The target was the dATP/dGTP diphosphohydrolase MazZ domain-containing protein from Tuwongella immobilis.

Target sequence: MSEQIRIKRDFIRSNDGLIEMPKETSGFINAILSVAQFRGSITSEIWGHLHACLLDASWEWSQKTFGSVEYRGPKGPLLHLEKEVREAVQAIGTPELAEELADCQLLIWDAARRAGLGPVELLMEVWKKLQKNQKRHWPKPTTDQPVEHLREDSK

Starting minibinder sequence: MERKFFKEVLEAVPEDPEINYWFRHMFRVLVALKKENLSEQEKEFLRKAVDGFEAFLKDFFDEEFAEELADELRDYIFED

In silico complex, binder last:
Amino acid sequence: MSEQIRIKRDFIRSNDGLIEMPKETSGFINAILSVAQFRGSITSEIWGHLHACLLDASWEWSQKTFGSVEYRGPKGPLLHLEKEVREAVQAIGTPELAEELADCQLLIWDAARRAGLGPVELLMEVWKKLQKNQKRHWPKPTTDQPVEHLREDSK
Amino acid sequence: MERKFFKEVLEAVPEDPEINYWFRHMFRVLVALKKENLSEQEKEFLRKAVDGFEAFLKDFFDEEFAEELADELRDYIFED
């Protein structure tokens, strides 16, 4: 196989230069997630590939449904996220919490993209923030309320 | 990735960013999921995954290539 693999020319030009995620990709993702659930674990490499596919599938859907970043910025997704977080809190202790958390995740990804922060840039910011939080002192929680870090001078 | 055919496929994939992106992620996941002593339930799920990948390939690539690659993946994943 030293020759270039041929791409079907007619199909490539079907959608404004964008290639829609085929419906068979959904079946593929479902099947791979079923393997992961059955095994109870999956390698970091497989998680990485699945995560990338979901990030791109969700972005493709968002652009087709709500428009490009030039048309819609991060405000809409962030305001929607505000509502979704309240729904997630109300769903604590029920099976619906999982769906609410998935909705929150999709909205964070969408808002980041519309703010110019791609998946790699978002991951880098998460890592930077984690490192900062690890260096701070956090009091032991005494209630189910949000915990804030302690400043050195506040003691 | 141990098969020569798989290496040749990855080297020959066109540089169209959108097609190449989906192709590489799906292909690498399938190769990485091979394990010895697959359960019957795992075989069922993996068979559906390869079928989905073959359908994706047929949407974007020559049908003969799609069938050949999918068959090579089936041989690789399901060999005992």

Every structure and binding effect described here was predicted by computation, not measured.

Tyr21His was worth a look, because it improved predicted binding to the target. In the binder's second helix, Tyr21 had rested against target Asp56, hydrogen bonding to it and to the backbone of target Ala52. The smaller histidine kept the Asp56 interactions and gave up the backbone bond. That bond was apparently dispensable, although the contacts did not explain the gain. This design became the baseline, the sequence to which further substitutions were added and against which they were compared.

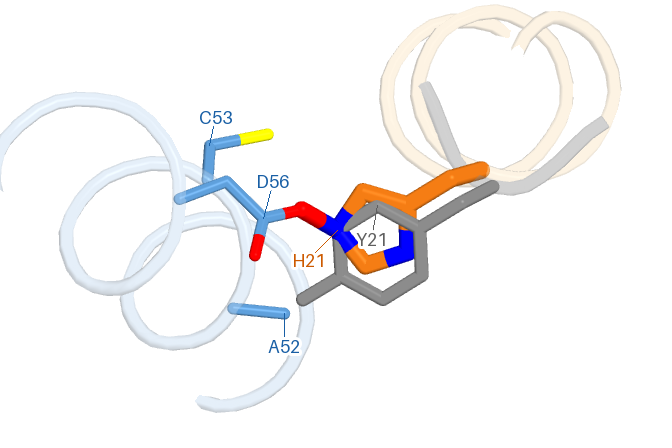
Tyr21His is shown with the old side chain in gray, the new one in orange, and target Ala52, Cys53 and Asp56 in blue. Each close-up shows one of several predicted models, with close polar atoms joined by dashes; the description keeps to bonds found in a majority of the models.

In silico, the affinity of Pro14Val/Glu18Thr declined relative to the baseline. Binder Pro14, in a loop, had touched target Ile7, while Glu18, in the second helix, had lain against target Ile12 and Ile19. The variant could not be placed reliably on the target. Proline restrains a loop and threonine is a poor helix former, so either substitution might have unsettled this stretch. Neither was kept.

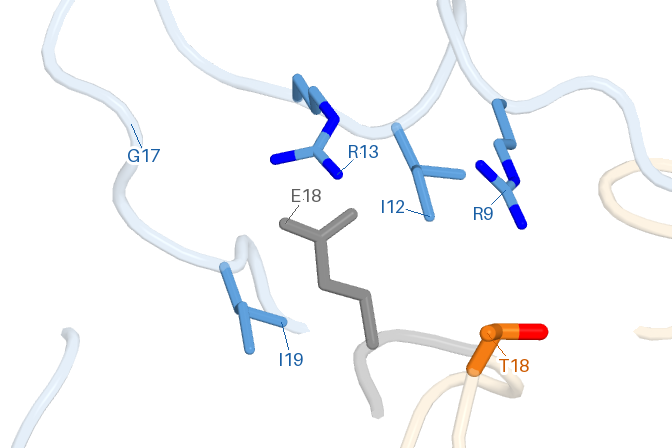
Glu18Thr is overlaid on the earlier design's pose, with target Arg9, Ile12, Arg13, Gly17 and Ile19.

In our computational screen, Glu36Leu was predicted to weaken binding, and it was dropped. Glu36 sat in a binder loop without any lasting target contact, and the leucine variant had no dependable binding arrangement. The contacts therefore offered no explanation, but a position outside the interface was evidently not always free to change.

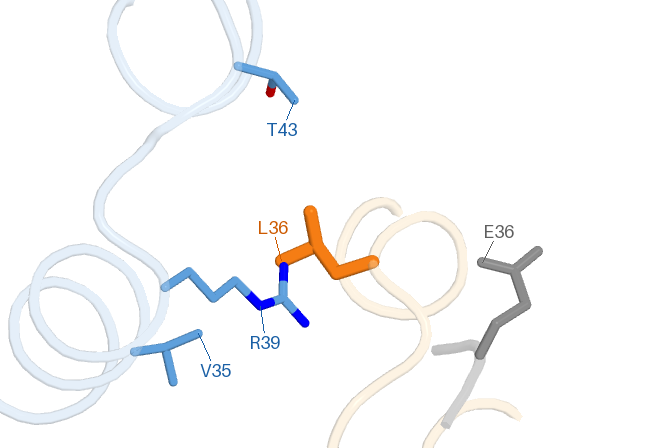
Glu36Leu is overlaid on the earlier design's pose, with target Val35, Arg39 and Thr43.

The Arg28Ala/Glu42Asn design was predicted to be a far worse binder than the baseline. Arg28, in the binder's second helix, had leaned on target His49. Glu42, in the third, had met target Phe38 and formed a salt bridge with target Arg39. No trustworthy complex emerged for the variant, which was discarded. Alanine lacks arginine's reach and asparagine lacks glutamate's charge, so either loss could have contributed.

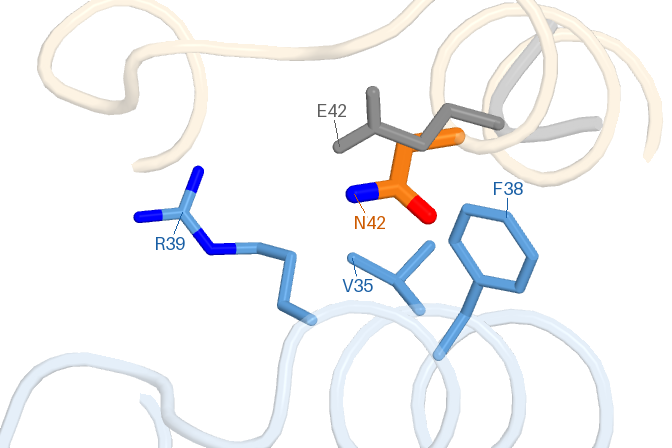
Glu42Asn is shown with target Val35, Phe38 and Arg39.

After Glu8Asp/His25Gln, computed binding was greatly reduced, and the baseline stood. Glu8, in the binder's first helix, had no persistent partner in the baseline. His25, in the second, had hydrogen bonded to target His49 and nestled against it and target Ala52 and Cys53. The variant's placement was too uncertain to read new contacts. Losing the histidine seemed the likelier cause, but this pair could not establish that.

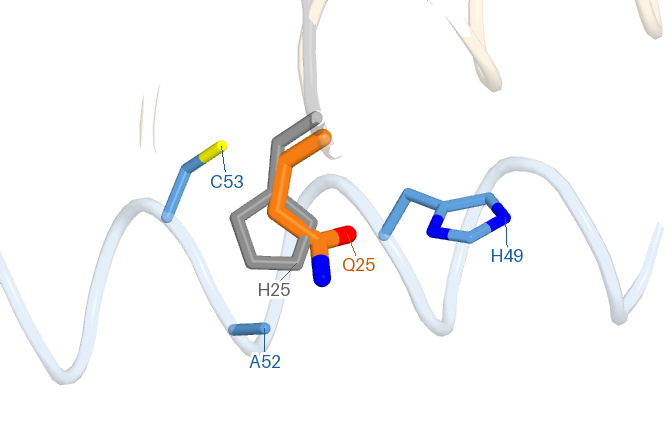
His25Gln is shown with target His49, Ala52 and Cys53.

Gly52Asn/Asp59His merited attention because it improved modelled binding. Both positions lay in the binder's third helix, where Gly52 had only grazed target Glu24, and Asp59 target Lys8 and Phe11. Asn52 now settled against target Glu24, Gly27 and Phe28, while His59 met target Pro22 and hydrogen bonded to target Glu24. Binder Trp22, Phe53 and Phe56 also gained contacts with target Ile29, Phe28 and Thr25, respectively. Filling the space beside a glycine and removing a negative charge near a target glutamate could each have helped. Both substitutions entered the baseline, with their separate effects unknown.

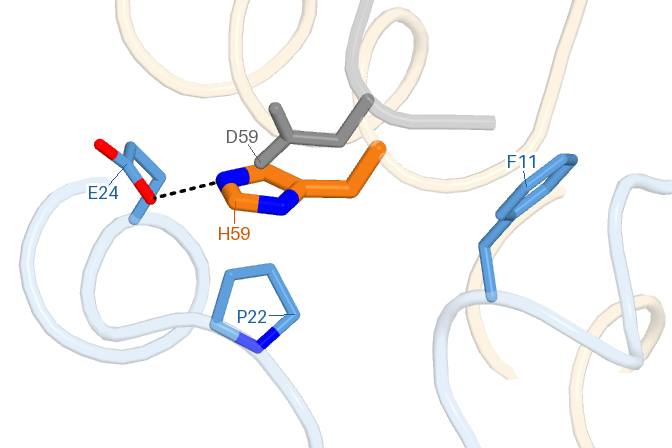
Asp59His is shown with target Phe11, Pro22 and Glu24.

In silico, the affinity of Ala12Gln was on par with the baseline. The alanine, in a binder loop, had rested on target Ile5, whereas the longer, polar glutamine merely brushed target Ile7. That small hydrophobic contact seemed to count for little, and with nothing gained, alanine stayed.

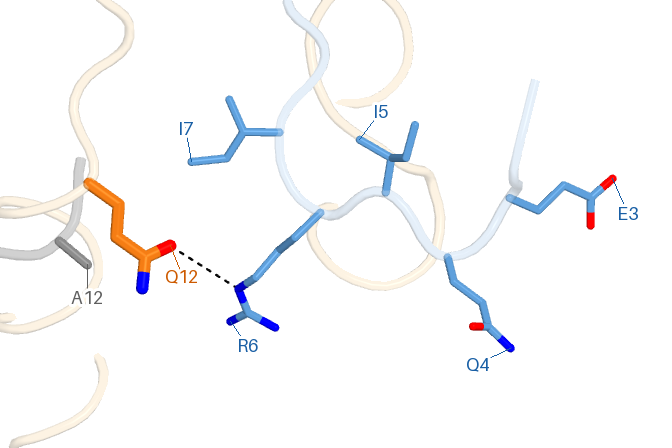
Ala12Gln is shown with target Glu3, Gln4, Ile5, Arg6 and Ile7.

Our screen predicted that Asp16Glu would strengthen binding. This binder loop residue kept its negative charge and grew by one methylene group, shifting its contact from target Ile7 to target Phe11. Glutamate may have fitted this hydrophobic surface better than aspartate, which holds its charge close to the backbone. Glu16 joined the baseline.

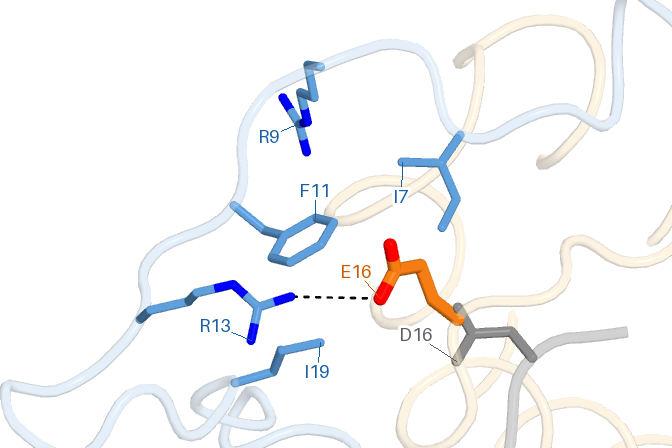
Asp16Glu is shown with target Ile7, Arg9, Phe11, Arg13 and Ile19.

Against this target, His25Tyr was modelled as a far worse binder than the baseline. The tyrosine, in the binder's second helix, still touched target Ala52 and Cys53 but lost both the packing and the hydrogen bond with target His49. Binder Leu33 and Lys35 also parted from target Arg39. New contacts from binder Met26 to target Thr25 and from binder Ala49 to target Ile32 did not compensate. The larger ring probably could not reproduce histidine's geometry, and it was rejected.

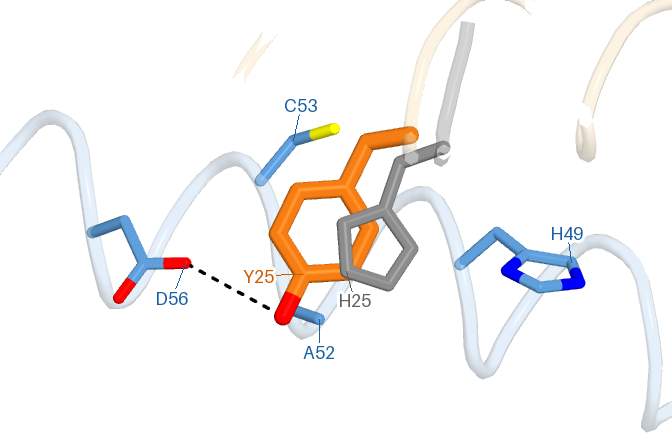
His25Tyr is shown with target His49, Ala52, Cys53 and Asp56.

After His25Lys, predicted binding fell sharply. Lysine preserved the contacts with target Ala52 and Cys53 and added a salt bridge to target Asp56, yet it too let go of target His49. Packing shifted elsewhere, with binder Trp22 trading target Ile29 for Pro22 and binder Ala32 leaving target Ile46. Together with the tyrosine result, this suggested that the fit against target His49 mattered more than a new charge pair. The binder kept His25.

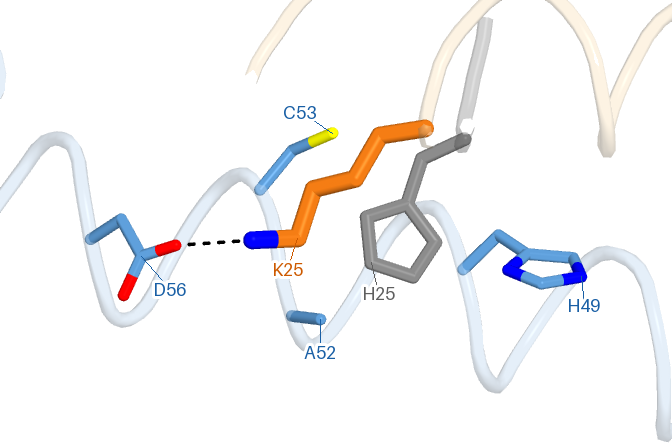
His25Lys is shown with target His49, Ala52, Cys53 and Asp56.

Trp22Tyr was worth examining, because it impaired predicted binding. From the binder's second helix, tryptophan had reached target Met21, Thr25, Ile29, Cys53, Asp56 and Ala57 and hydrogen bonded to target Glu60. Tyrosine retained most of this and added a bond to the backbone of target Ala57, but no longer touched target Ile29. Binder Phe56 and Phe60 also lost target Thr25 and Met21, respectively. The broad indole ring probably filled this site in a way that extra hydrogen bonding could not replace, and it was retained.

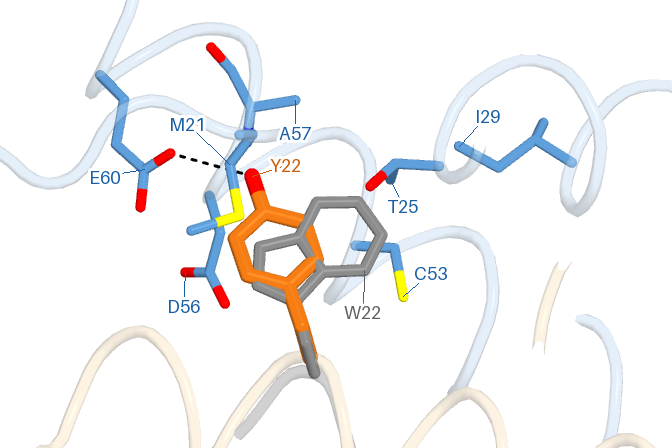
Trp22Tyr is shown with target Met21, Thr25, Ile29, Cys53, Asp56, Ala57 and Glu60.

The computed affinity of Phe5Met/Phe56Tyr matched that of the baseline. In the binder's first helix, methionine lost the contact that Phe5 had made with target Met1. In the third, Tyr56 lay against target Pro22 and Thr25 just as phenylalanine had. Both substitutions seemed tolerated, although opposing effects could have cancelled, and neither was carried forward.

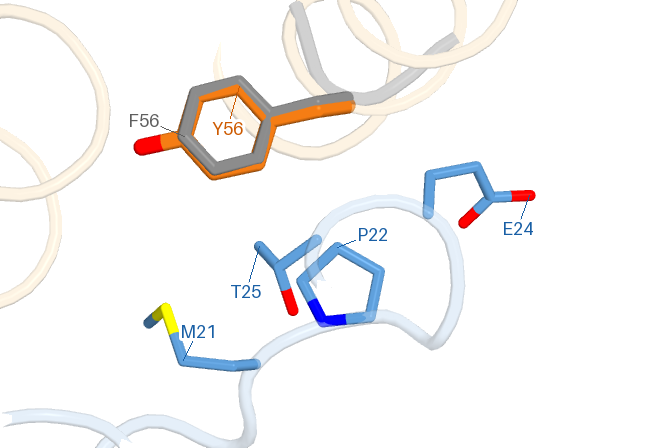
Phe56Tyr is shown with target Met21, Pro22, Glu24 and Thr25.

In the screen, Phe56His was predicted to weaken binding. Histidine kept the contacts with target Pro22 and Thr25 and even hydrogen bonded to the threonine. Since tyrosine had been tolerated in the preceding pair, the site probably preferred a larger, more hydrophobic ring. Burying a polar group costs it interactions with water, which a new hydrogen bond does not always repay. Phe56 remained in the baseline.

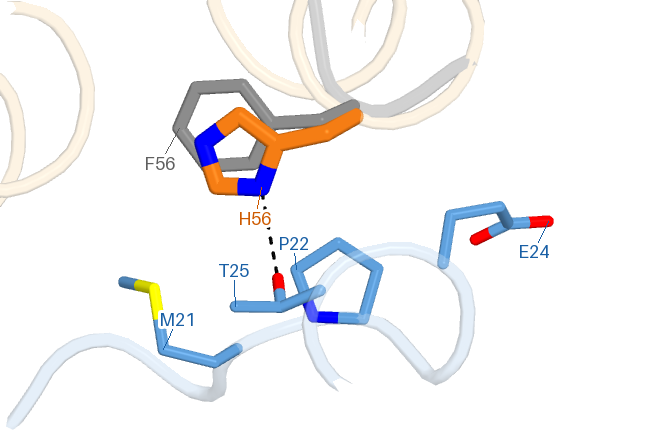
Phe56His is shown with target Met21, Pro22, Glu24 and Thr25.

The Glu16Leu design was expected to be as good a binder as the baseline. The loop residue moved from target Phe11 to target Ile7, and binder Glu63 gained a salt bridge with target Lys8. A negative charge thus seemed unnecessary at position 16, and the earlier gain may have come from removing aspartate. Leucine was not adopted.

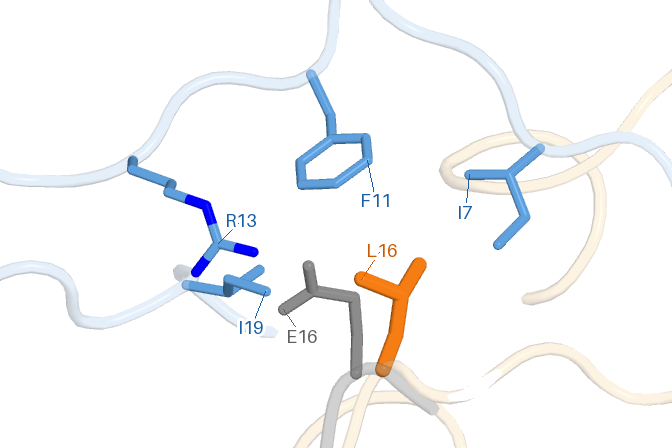
Glu16Leu is shown with target Ile7, Phe11, Arg13 and Ile19.

After Phe61Ile, modelled binding appeared unchanged. Phe61, in the loop following the binder's third helix, had rested on target Ile5, while isoleucine only skimmed target Arg6, Ile7 and Lys8. Binder Ala12 and Phe65 also left target Ile5, as binder Asp62 and Phe65 picked up target Arg6. This edge of the interface seemed able to rearrange at little cost, and the baseline was left as it was.

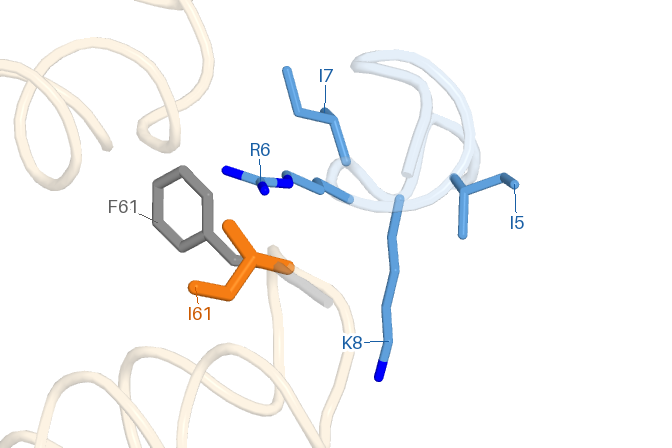
Phe61Ile is shown with target Ile5, Arg6, Ile7 and Lys8.

Phe61Arg deserved a look, because it did not appreciably move predicted binding. Arginine gave up target Ile5 for a glancing contact with target Lys8. Binder Ala12 also lost target Ile5, and binder Phe60 lost target Ile19 and Met21. With aromatic, branched and charged side chains faring alike, position 61 probably contributed little. Phenylalanine stayed.

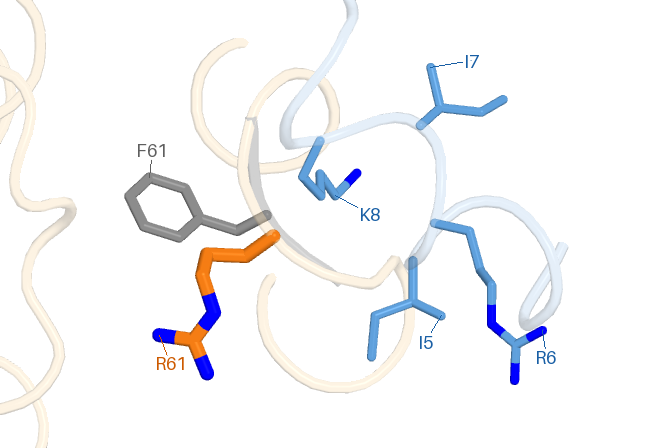
Phe61Arg is shown with target Ile5, Arg6, Ile7 and Lys8.

In silico, the affinity of Val29Ile improved over the baseline. Valine, in the binder's second helix, had sat among target Phe28, Ile32 and His49. Isoleucine held those contacts and extended to target Leu50. Its extra carbon plausibly filled spare room in a hydrophobic pocket while preserving valine's branched shape. The substitution was carried forward.

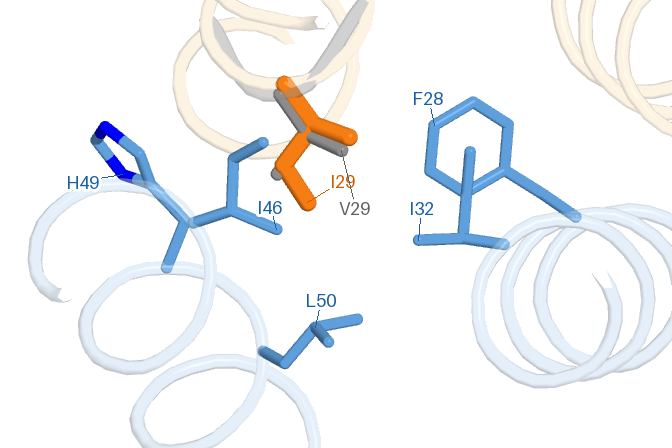
Val29Ile is shown with target Phe28, Ile32, Ile46, His49 and Leu50.

In our computational screen, Glu18Gln was predicted to strengthen binding. The glutamate, early in the binder's second helix, had simply lain against target Ile19. Glutamine kept that contact, reached target Met21, and hydrogen bonded to target Glu60 and the backbone of target Ile19. An amide can donate hydrogen bonds where a carboxylate cannot, and it probably also relieved repulsion from target Glu60. Although binder His59 lost its bond to target Glu24, the substitution was kept.

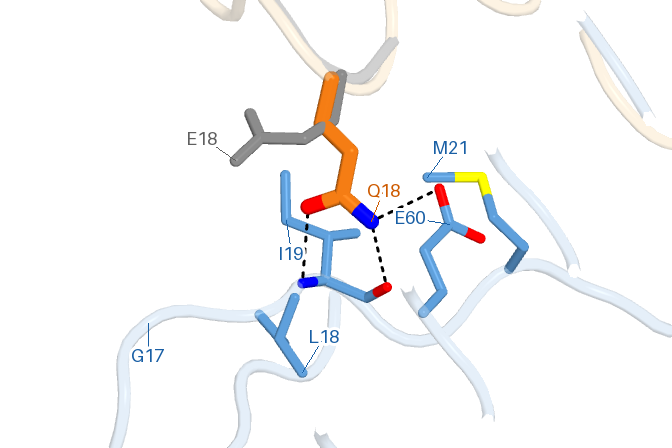
Glu18Gln is shown with target Gly17, Leu18, Ile19, Met21 and Glu60.

The best design overall combined Asp16Glu/Glu18Gln/Tyr21His/Val29Ile/Gly52Asn/Asp59His. It was predicted to bind far better than the starting minibinder, and its interface was modelled with confidence.

Final sequence: MERKFFKEVLEAVPEEPQINHWFRHMFRILVALKKENLSEQEKEFLRKAVDNFEAFLKHFFDEEFAEELADELRDYIFED

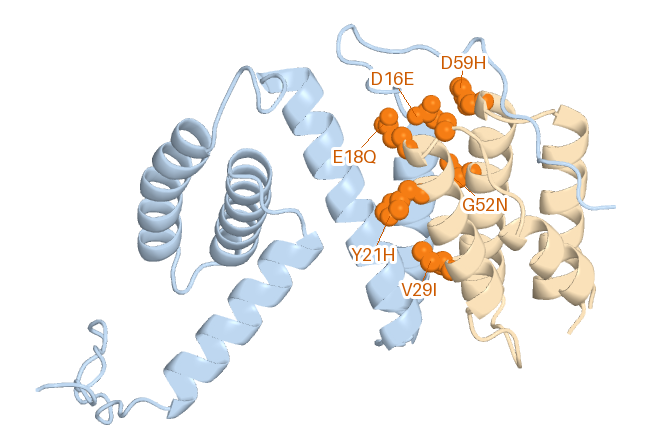
The final complex is shown with the target in pale blue, the binder in pale orange, and side chains that differ from the start as orange spheres.

Taken together, the predictions favored an interface carried by the binder's second and third helices. Its core called for tryptophan at position 22, histidine at 25 to partner target His49, isoleucine at 29 to reach target Leu50, and a large aromatic ring at 56 over target Pro22 and Thr25. Around that core, they favored hydrogen bond donors facing the target's acidic residues, with binder Gln18 at target Glu60 and binder His21 at target Asp56. In the binder, Asn52 and His59 were favored as a pair, Arg28 and Glu42 were best kept together, and glutamate or leucine suited position 16 better than aspartate. Positions 12 and 61 were indifferent to the substitutions tried.

The predictions argued against replacing binder His25, shrinking the rings at 22 or 56, placing leucine at 36, or combining valine at 14 with threonine at 18. Added hydrogen bonds and salt bridges did not rescue designs that sacrificed a well-fitted core side chain.